Designing a nanobody against ribosome-binding factor A

The target was ribosome-binding factor A from Ruthia magnifica subsp. Calyptogena magnifica: MLEQTSYRVERISELIRRELTLLLKTTTKDPRLSGVMITDVLASRDLSSAKVFYTVTKEDRTVVEPILSKASGFFRSRLSKTLDLRHTPALGFIFDSASNTGARIEQLLSKL

The starting nanobody, numbered sequentially along its chain, was: EVQLVESGGGVVQPGGSLRLSCAASGFTFSDYLMSWVRQAPGKGPEWVSIIGGDGSGALYADSVKGRFTISRDNSKNTLYLQMNSLRPEDTALYYCARTSRKIDSDSGTFPFGHSSQGTLVTVSS

Modelled complex:
């Protein structure tokens, strides 16, 4: 039996992923973020927080991580306005290596 | 309804090359990350590569880095995988997948859209 709360959390997670991806490409002006790719977003069950998984294709993660951390409030504010969310989750940026991304995709495919 | 149709597979010798294509329809292609996944006989699915919605970023499994290149043409709703320096262990059925979470059921079957067929790549002498 599918849980309706689970669908809501997953839907909001995907919306956040799309909007953060767009914000990284269109609104942030730091060229060091041009190679950042959001691979997944996992909002908490109560929607108070969201884990934002990212990887890098250009800059080293050690360059990117502090920039994302410093900008988290900016991203949260823009998400609040863009998505018209009553309570916007706090964002935690977590580096996601290619092996971690692949493992998640393989796990999802195995459940089919 | 979401449809993904793979093509370009075949039989090649080790060291050879193939280019796979995946034609997408039924959704706004450029909004989604897209992936290639493969499944060798008797094994579970193995993720190969993922590409960002605008084509500006890609990740690869360690087993294919430097040999495979993922790309997309959003004007044609098509995803590609260029496979070079092929090895016998690359033999598998290859699928493209929309990297959608469980929240998207446009297809009515899977949150992770994929073709029912895939395209077979066989690398053997």
């Amino acid at each position: 039996m599918l849980e309706q709360t689970s669908y809501r959390v997953e839907r909001i997670s995907e919306l956040i992923r799309r909007e953060l991806t767009l914000l990284l490409k269109t609104t942030t002006k730091d060229p060091r973020l041009s190679g950042v790719m959001i691979t997944d977003v996992l909002a908490s069950r109560d929607l108070s927080s969201a884990k934002v998984f990212y990887t890098v294709t250009k800059e080293d993660r050690t360059v990117v991580e502090p920039i994302l951390s410093k900008a988290s409030g900016f991203f949260r504010s823009r998400l609040s306005k863009t998505l018209d969310l009553r309570h916007t989750p706090a964002l935690g940026f977590i580096f996601d290596s290619a092996s971690n991304t692949g493992a998640r995709i393989e796990q999802l495919l195995s459940k089919l | 309804e979401v449809q993904l149709v793979e093509s370009g597979g075949g039989v090649v010798q080790p060291g050879g090359s193939l280019r796979l294509s995946c034609a997408a329809s039924g959704f706004t292609f450029s909004d989604y990350l897209m992936s290639w996944v493969r499944q060798a006989p008797g094994k579970g699915p193995e993720w190969v590569s993922i590409i960002g919605g605008d084509g500006s970023g890609a990740l690869y499994a360690d087993s294919v880095k430097g040999r495979f290149t993922i790309s997309r043409d959003n004007s044609k709703n098509t995803l590609y995988l260029q496979m070079n320096s092929l090895r016998p262990e690359d033999t598998a059925l290859y699928y493209c997948a929309r990297t959608s979470r469980k929240i998207d059921s446009d297809s009515g079957t899977f949150p992770f859209g994929h073709s029912s067929q895939g395209t077979l790549v066989t690398v053997s002498s």

All structures and binding outcomes described here came from computation, and none was measured.

The first design made the change F112R in the starting nanobody, which served as the reference until a design improved on it. F112 had packed against L108 in a target helix. Predicted affinity was lower, and the change was dropped. The complex could not be modelled with confidence, but a charged arginine was probably a poor substitute for an aromatic ring beside leucine.

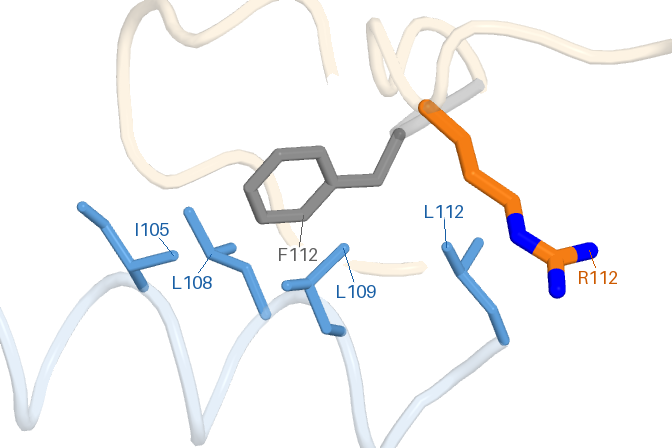
F112R is shown near target I105, L108, L109 and L112, with the old side chain in gray, the new one in orange and the target's residues in blue. In every panel, a dashed line is a polar contact in that particular model; some don't hold up in repeat predictions, and the text doesn't count them.

The second design combined D31E and F110Y. Binder D31 had grazed target R17 and R18, while F110 had rested on target L112. The pair was predicted to strengthen binding, and this design became the reference. E31 kept the negative charge and Y110 the aromatic ring, and both touched the same partners as before, so the contacts did not explain the gain.

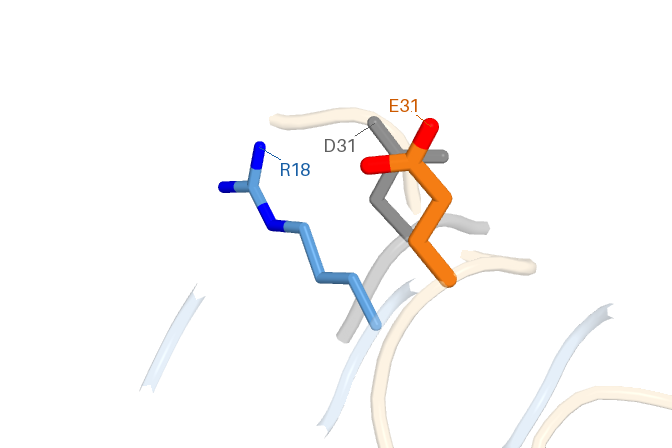
D31E is shown beside target R18.

Next came L33V and I50M. In the reference, L33 lightly touched target strand residues I38 and T39, and I50 brushed target M37 and T101. This design was a poorer predicted binder and was set aside. M50 packed against M37 and T101, but V33 left the strand and only grazed target R17. Shortening residue 33 may have cost more than methionine supplied, although neither change was tested alone.

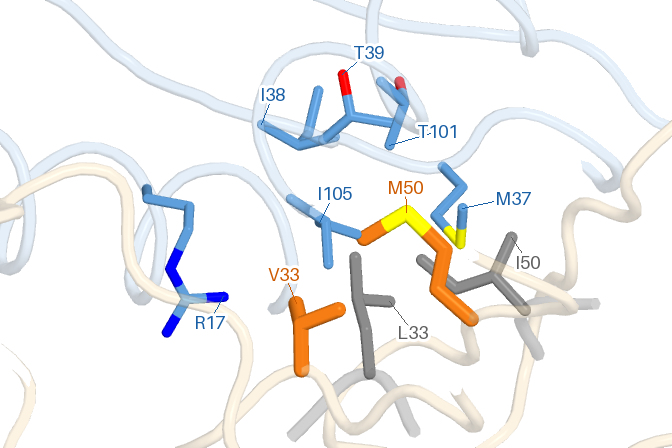
I50M and L33V are shown with target R17, M37, I38, T39 and T101.

L59K was paired with R101G. L59 had packed against target M37, T55, T57 and A98, whereas R101 had made marginal contact with target E14, D40 and V41. Predicted affinity was far lower, and the reference stood. No reliable arrangement of the two proteins emerged. Lysine may have brought an unwelcome charge to a site suited to leucine, but the loss of the arginine could also have contributed.

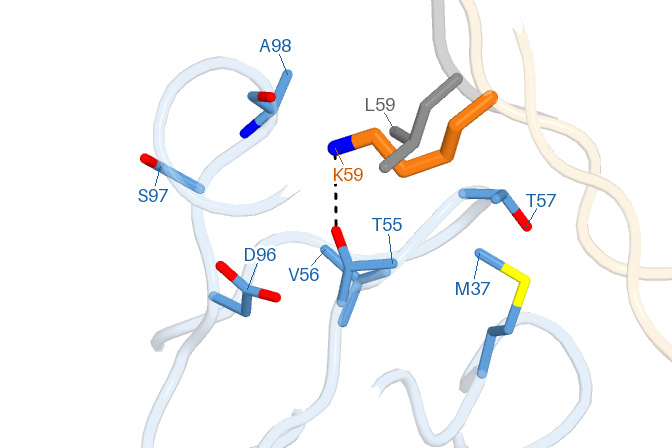
L59K is shown among target M37, T55, T57 and A98.

Another design joined G57L to R101N. Binder G57 had been just within reach of target M37 and T57, as R101 had been of target E14, D40 and V41. Together the changes were expected to hurt, and neither was kept. The model could not place this nanobody confidently. Leucine might have crowded the space left by glycine, though its effect was inseparable from that of the asparagine.

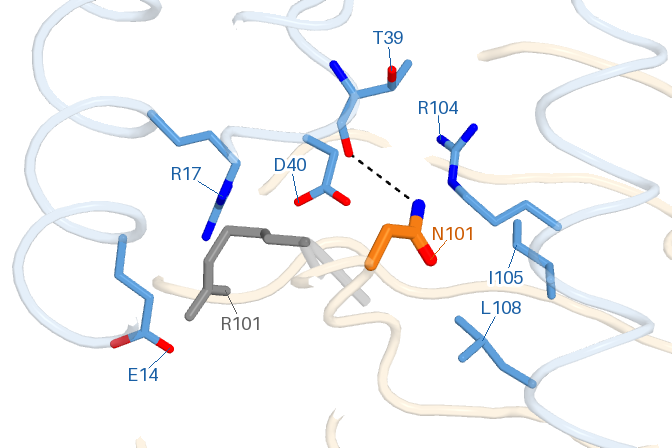
R101N is shown with target residues including E14, R17, T39 and D40.

The same two positions, with the same light contacts in the reference, were then changed by G57S and R101I. By the model, this design was less likely to bind, and it was discarded. Its binding geometry was uncertain. Serine is small, so crowding was a less persuasive explanation here. The loss of glycine's backbone freedom, or of the arginine, may have mattered more.

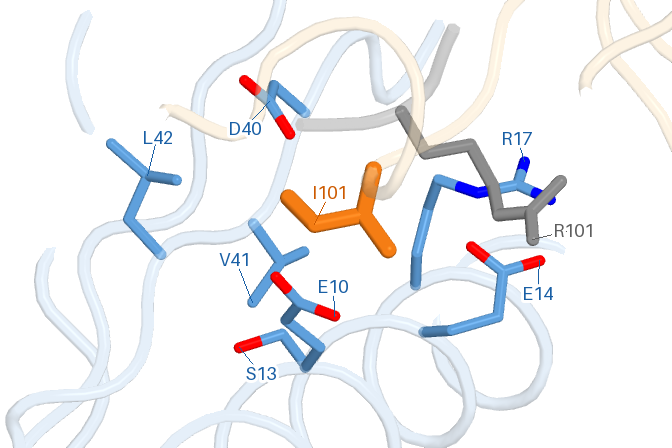
R101I is shown near target E10, E14, D40 and V41.

I51M and R101D followed. I51 had skimmed target M37, and R101 had lain at the edge of target E14, D40 and V41. Predicted affinity was about the same, so the reference was retained. M51 still skimmed M37, while D101 held no consistent contact with the target. Unless the methionine concealed a loss, a positive charge at binder position 101 was apparently dispensable in this reference, despite the acidic residues nearby.

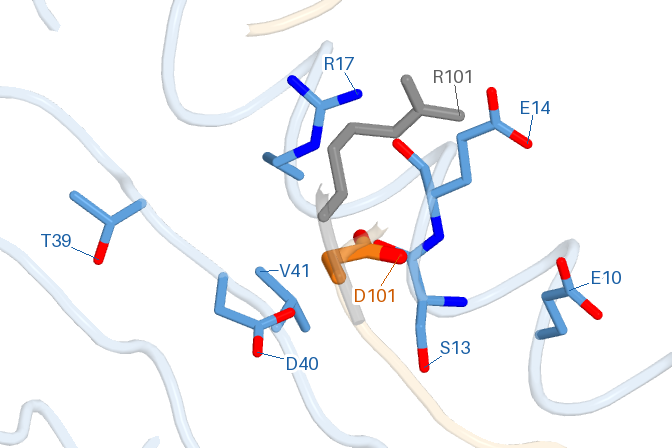
R101D is shown with target E10, E14, R17, D40 and V41.

R101K, made alone, exchanged the arginine that brushed target E14, D40 and V41 for another basic residue. The change was predicted to weaken binding and was not adopted. K101 nevertheless packed against D40, and binder L33 and Y110 gained packing on target T39 and L108, respectively. These contacts did not account for the result. Since lysine fell short where the aspartate design had held level, charge alone seemed a poor guide to this position.

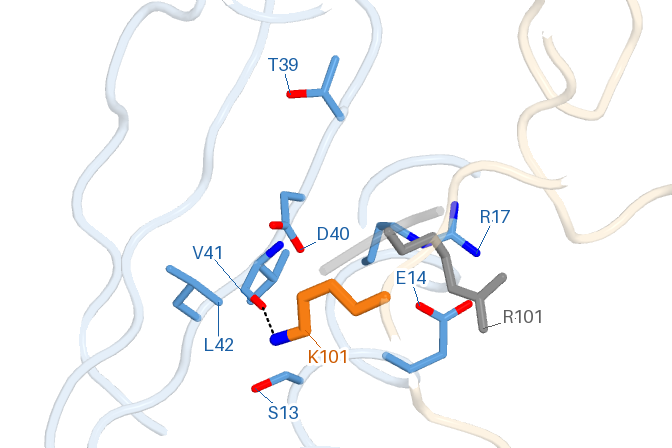
R101K is shown near target E14, T39, D40 and V41.

A58N was then combined with R101L. A58 had only just touched target T57, and R101 had its loose contacts with target E14, D40 and V41. The result was a poorer predicted binder, leaving the reference in place. Without a dependable model of the complex, the loss could not be traced to either the larger, polar asparagine or the nonpolar leucine.

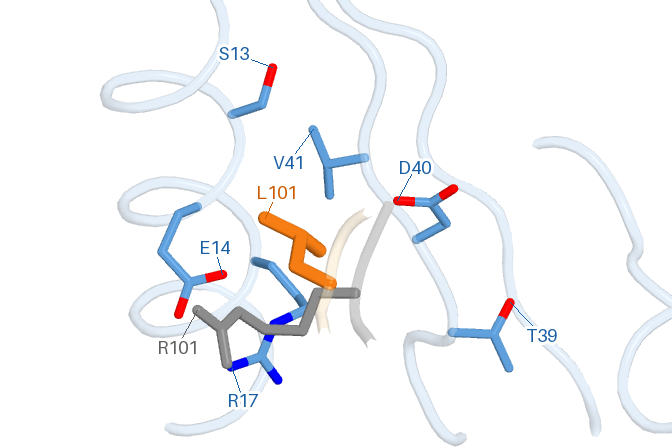
R101L is shown among target E14, R17, D40 and V41.

G52H put a ring on a binder position that had no side chain and only glancing contact with target M37. This design was far less likely to bind, by the model, and was rejected. No trustworthy structure was obtained, but histidine was plausibly too bulky for the gap between the nanobody and the target strand.

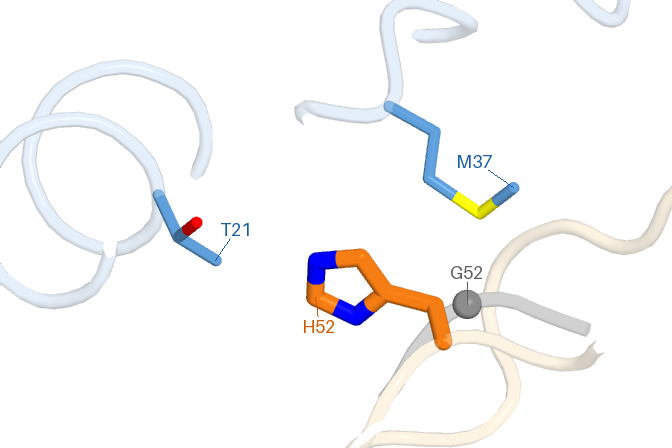
G52H is shown with target T21 and M37.

R101L was also tried with K102E, replacing adjacent basic residues. R101 had grazed target E14, D40 and V41, and K102 had grazed target E10. Predicted affinity was lower, and both changes were left behind. The nanobody's placement was unresolved. Repulsion between the new glutamate and target E10 was possible, although the other design containing R101L had also lost ground without K102E.

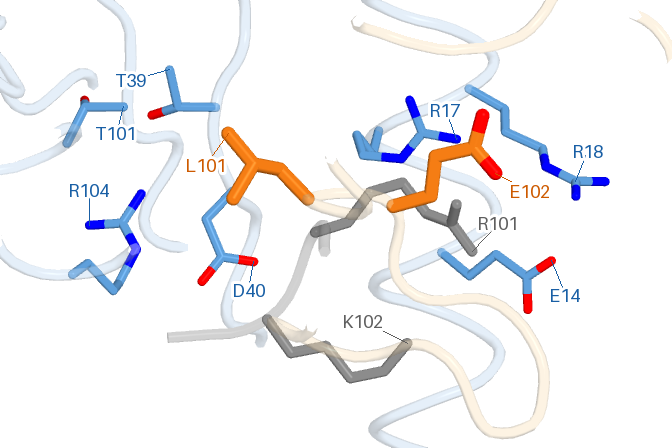
R101L and K102E are shown with target residues including E14, R17, R18 and D40.

The next design carried G52S and S107E. G52 had lightly touched target M37, and S107 had no regular partner on the target. This was a better predicted binder and became the reference. S52 packed against M37, while E107 just reached target S6. Elsewhere, binder E31, L33 and I50 gained packing on target R18, T39 and T101, respectively. Serine may have filled a gap too narrow for histidine and helped its neighbors settle, but the benefit could not be assigned to one change.

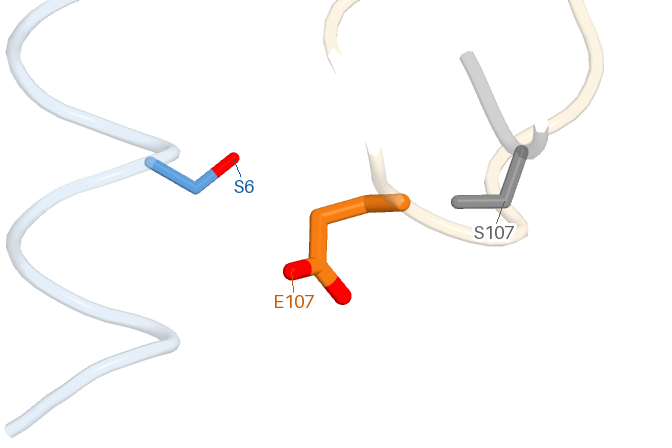
S107E is shown beside target S6, with the old binder superimposed on the new pose.

G53D added an acidic side chain where the binder's glycine had made no steady contact with the target. Predicted affinity was higher, and the design was carried forward as the reference. D53 formed a salt bridge with R17 on a target helix, and binder R101 gained a hydrogen bond to the backbone of target V41. Pairing the new carboxylate with the target's arginine was the likely source of the improvement.

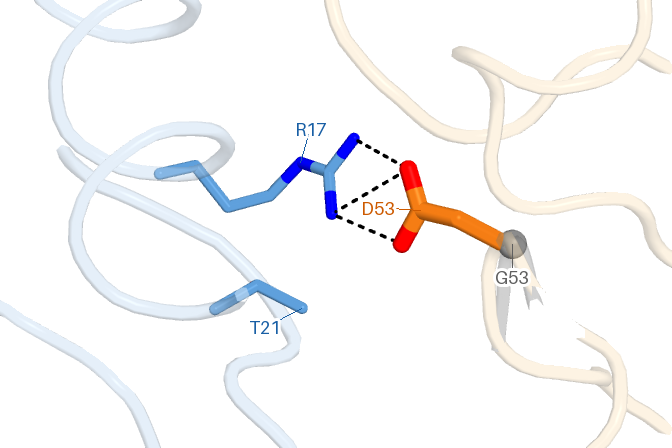
G53D is shown with target R17 and T21.

S52I and R101V were made together. S52 had packed against target M37. By now R101 formed salt bridges with target E10 and D40, packed against target E14 and hydrogen-bonded to it through its own backbone, and also bonded to the backbone of target V41. The changes were expected to hurt greatly and were not retained. The model found no convincing way to seat the nanobody. Isoleucine, like histidine, may have overfilled position 52, and valine could not have reproduced the arginine's polar side-chain contacts.

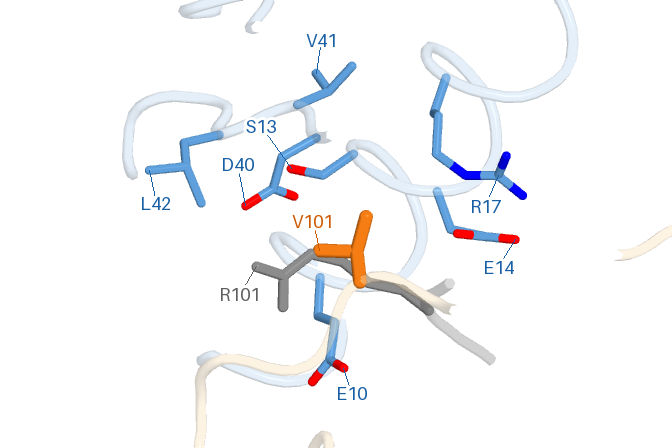
R101V is shown among target E10, E14, D40 and V41.

S105L replaced a serine that lay against target Y7 and made a backbone hydrogen bond to it. The change was predicted to weaken binding sharply, so the serine stayed. L105 kept both interactions and added packing on target R11, but binder R101 lost its packing and backbone hydrogen bond with target E14. Accommodating leucine probably shifted the loop that carried both binder residues, trading an established contact for a less useful one.

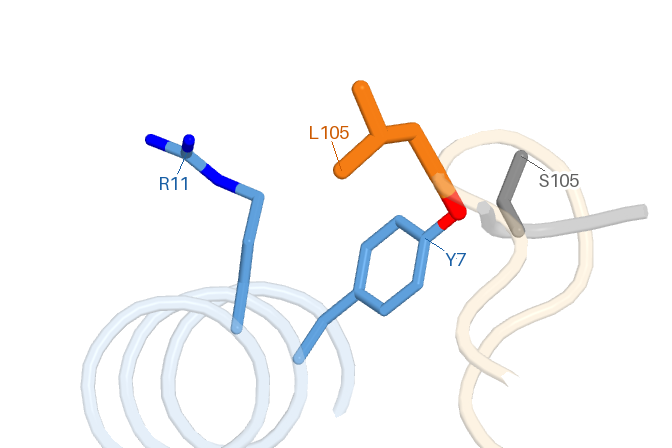
S105L is shown beside target Y7 and R11.

D54S and F112H altered separate parts of the interface. D54 had formed a salt bridge with target K25, and F112 had packed against target L108, L109 and L112. Predicted affinity was lower, and the reference was unchanged. S54 only brushed K25, and H112 kept packing on L112 alone. Either the lost charge pair or the reduced cover of the leucines could have been responsible.

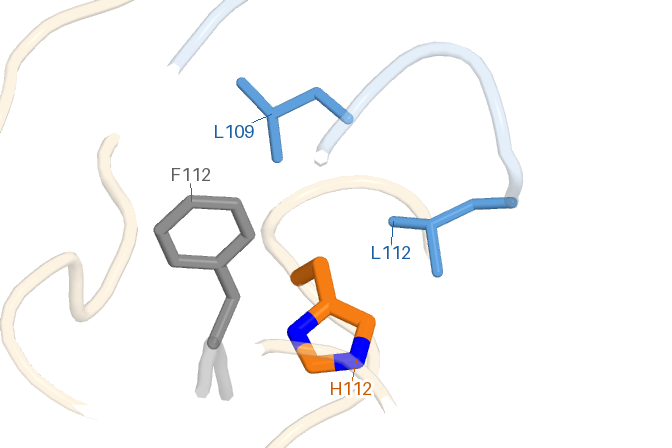
F112H is shown with target L109 and L112, with the old binder superimposed on the new pose.

The best design overall carried D31E, G52S, G53D, S107E and F110Y. It was a far better predicted binder than the starting nanobody, and its interface was modelled with moderate confidence.

Its sequence was: EVQLVESGGGVVQPGGSLRLSCAASGFTFSEYLMSWVRQAPGKGPEWVSIISDDGSGALYADSVKGRFTISRDNSKNTLYLQMNSLRPEDTALYYCARTSRKIDSDEGTYPFGHSSQGTLVTVSS

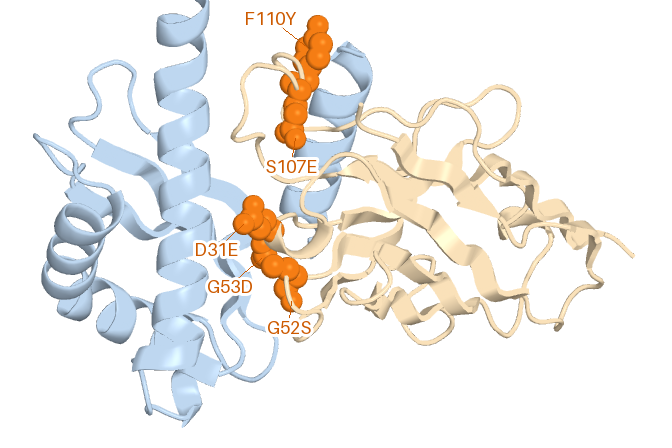
The whole final complex is shown with the target in pale blue, the binder in pale orange and the side chains that differ from the start as orange spheres.

Taken together, the predictions favored a binder that covered the target's nonpolar surface from I105 to L112 with hydrophobic side chains. Binder F112 lay across the leucines, supported by V37, P45, W47 and P111, which were never varied. Around target M37, T39, T55 and T101, the preferred design kept aliphatic L33, I50 and L59 and placed a small serine at position 52. Along the basic stretch of the target helix, the predictions favored acidic partners, with binder E31, D53 and D54 facing R18, R17 and K25, respectively, although only D53 was tested alone. Binder R101 came to bridge target E10 and D40, while I103 and a small S105 lay along the same helix.

The predictions argued against bulk at binder positions 52 and 105, arginine in place of F112, and lysine as a stand-in for R101. Less directly, since the evidence came from paired changes, they also discouraged shortening L33, replacing G57, putting a positive charge at position 59, or giving up the charges of D54 and K102.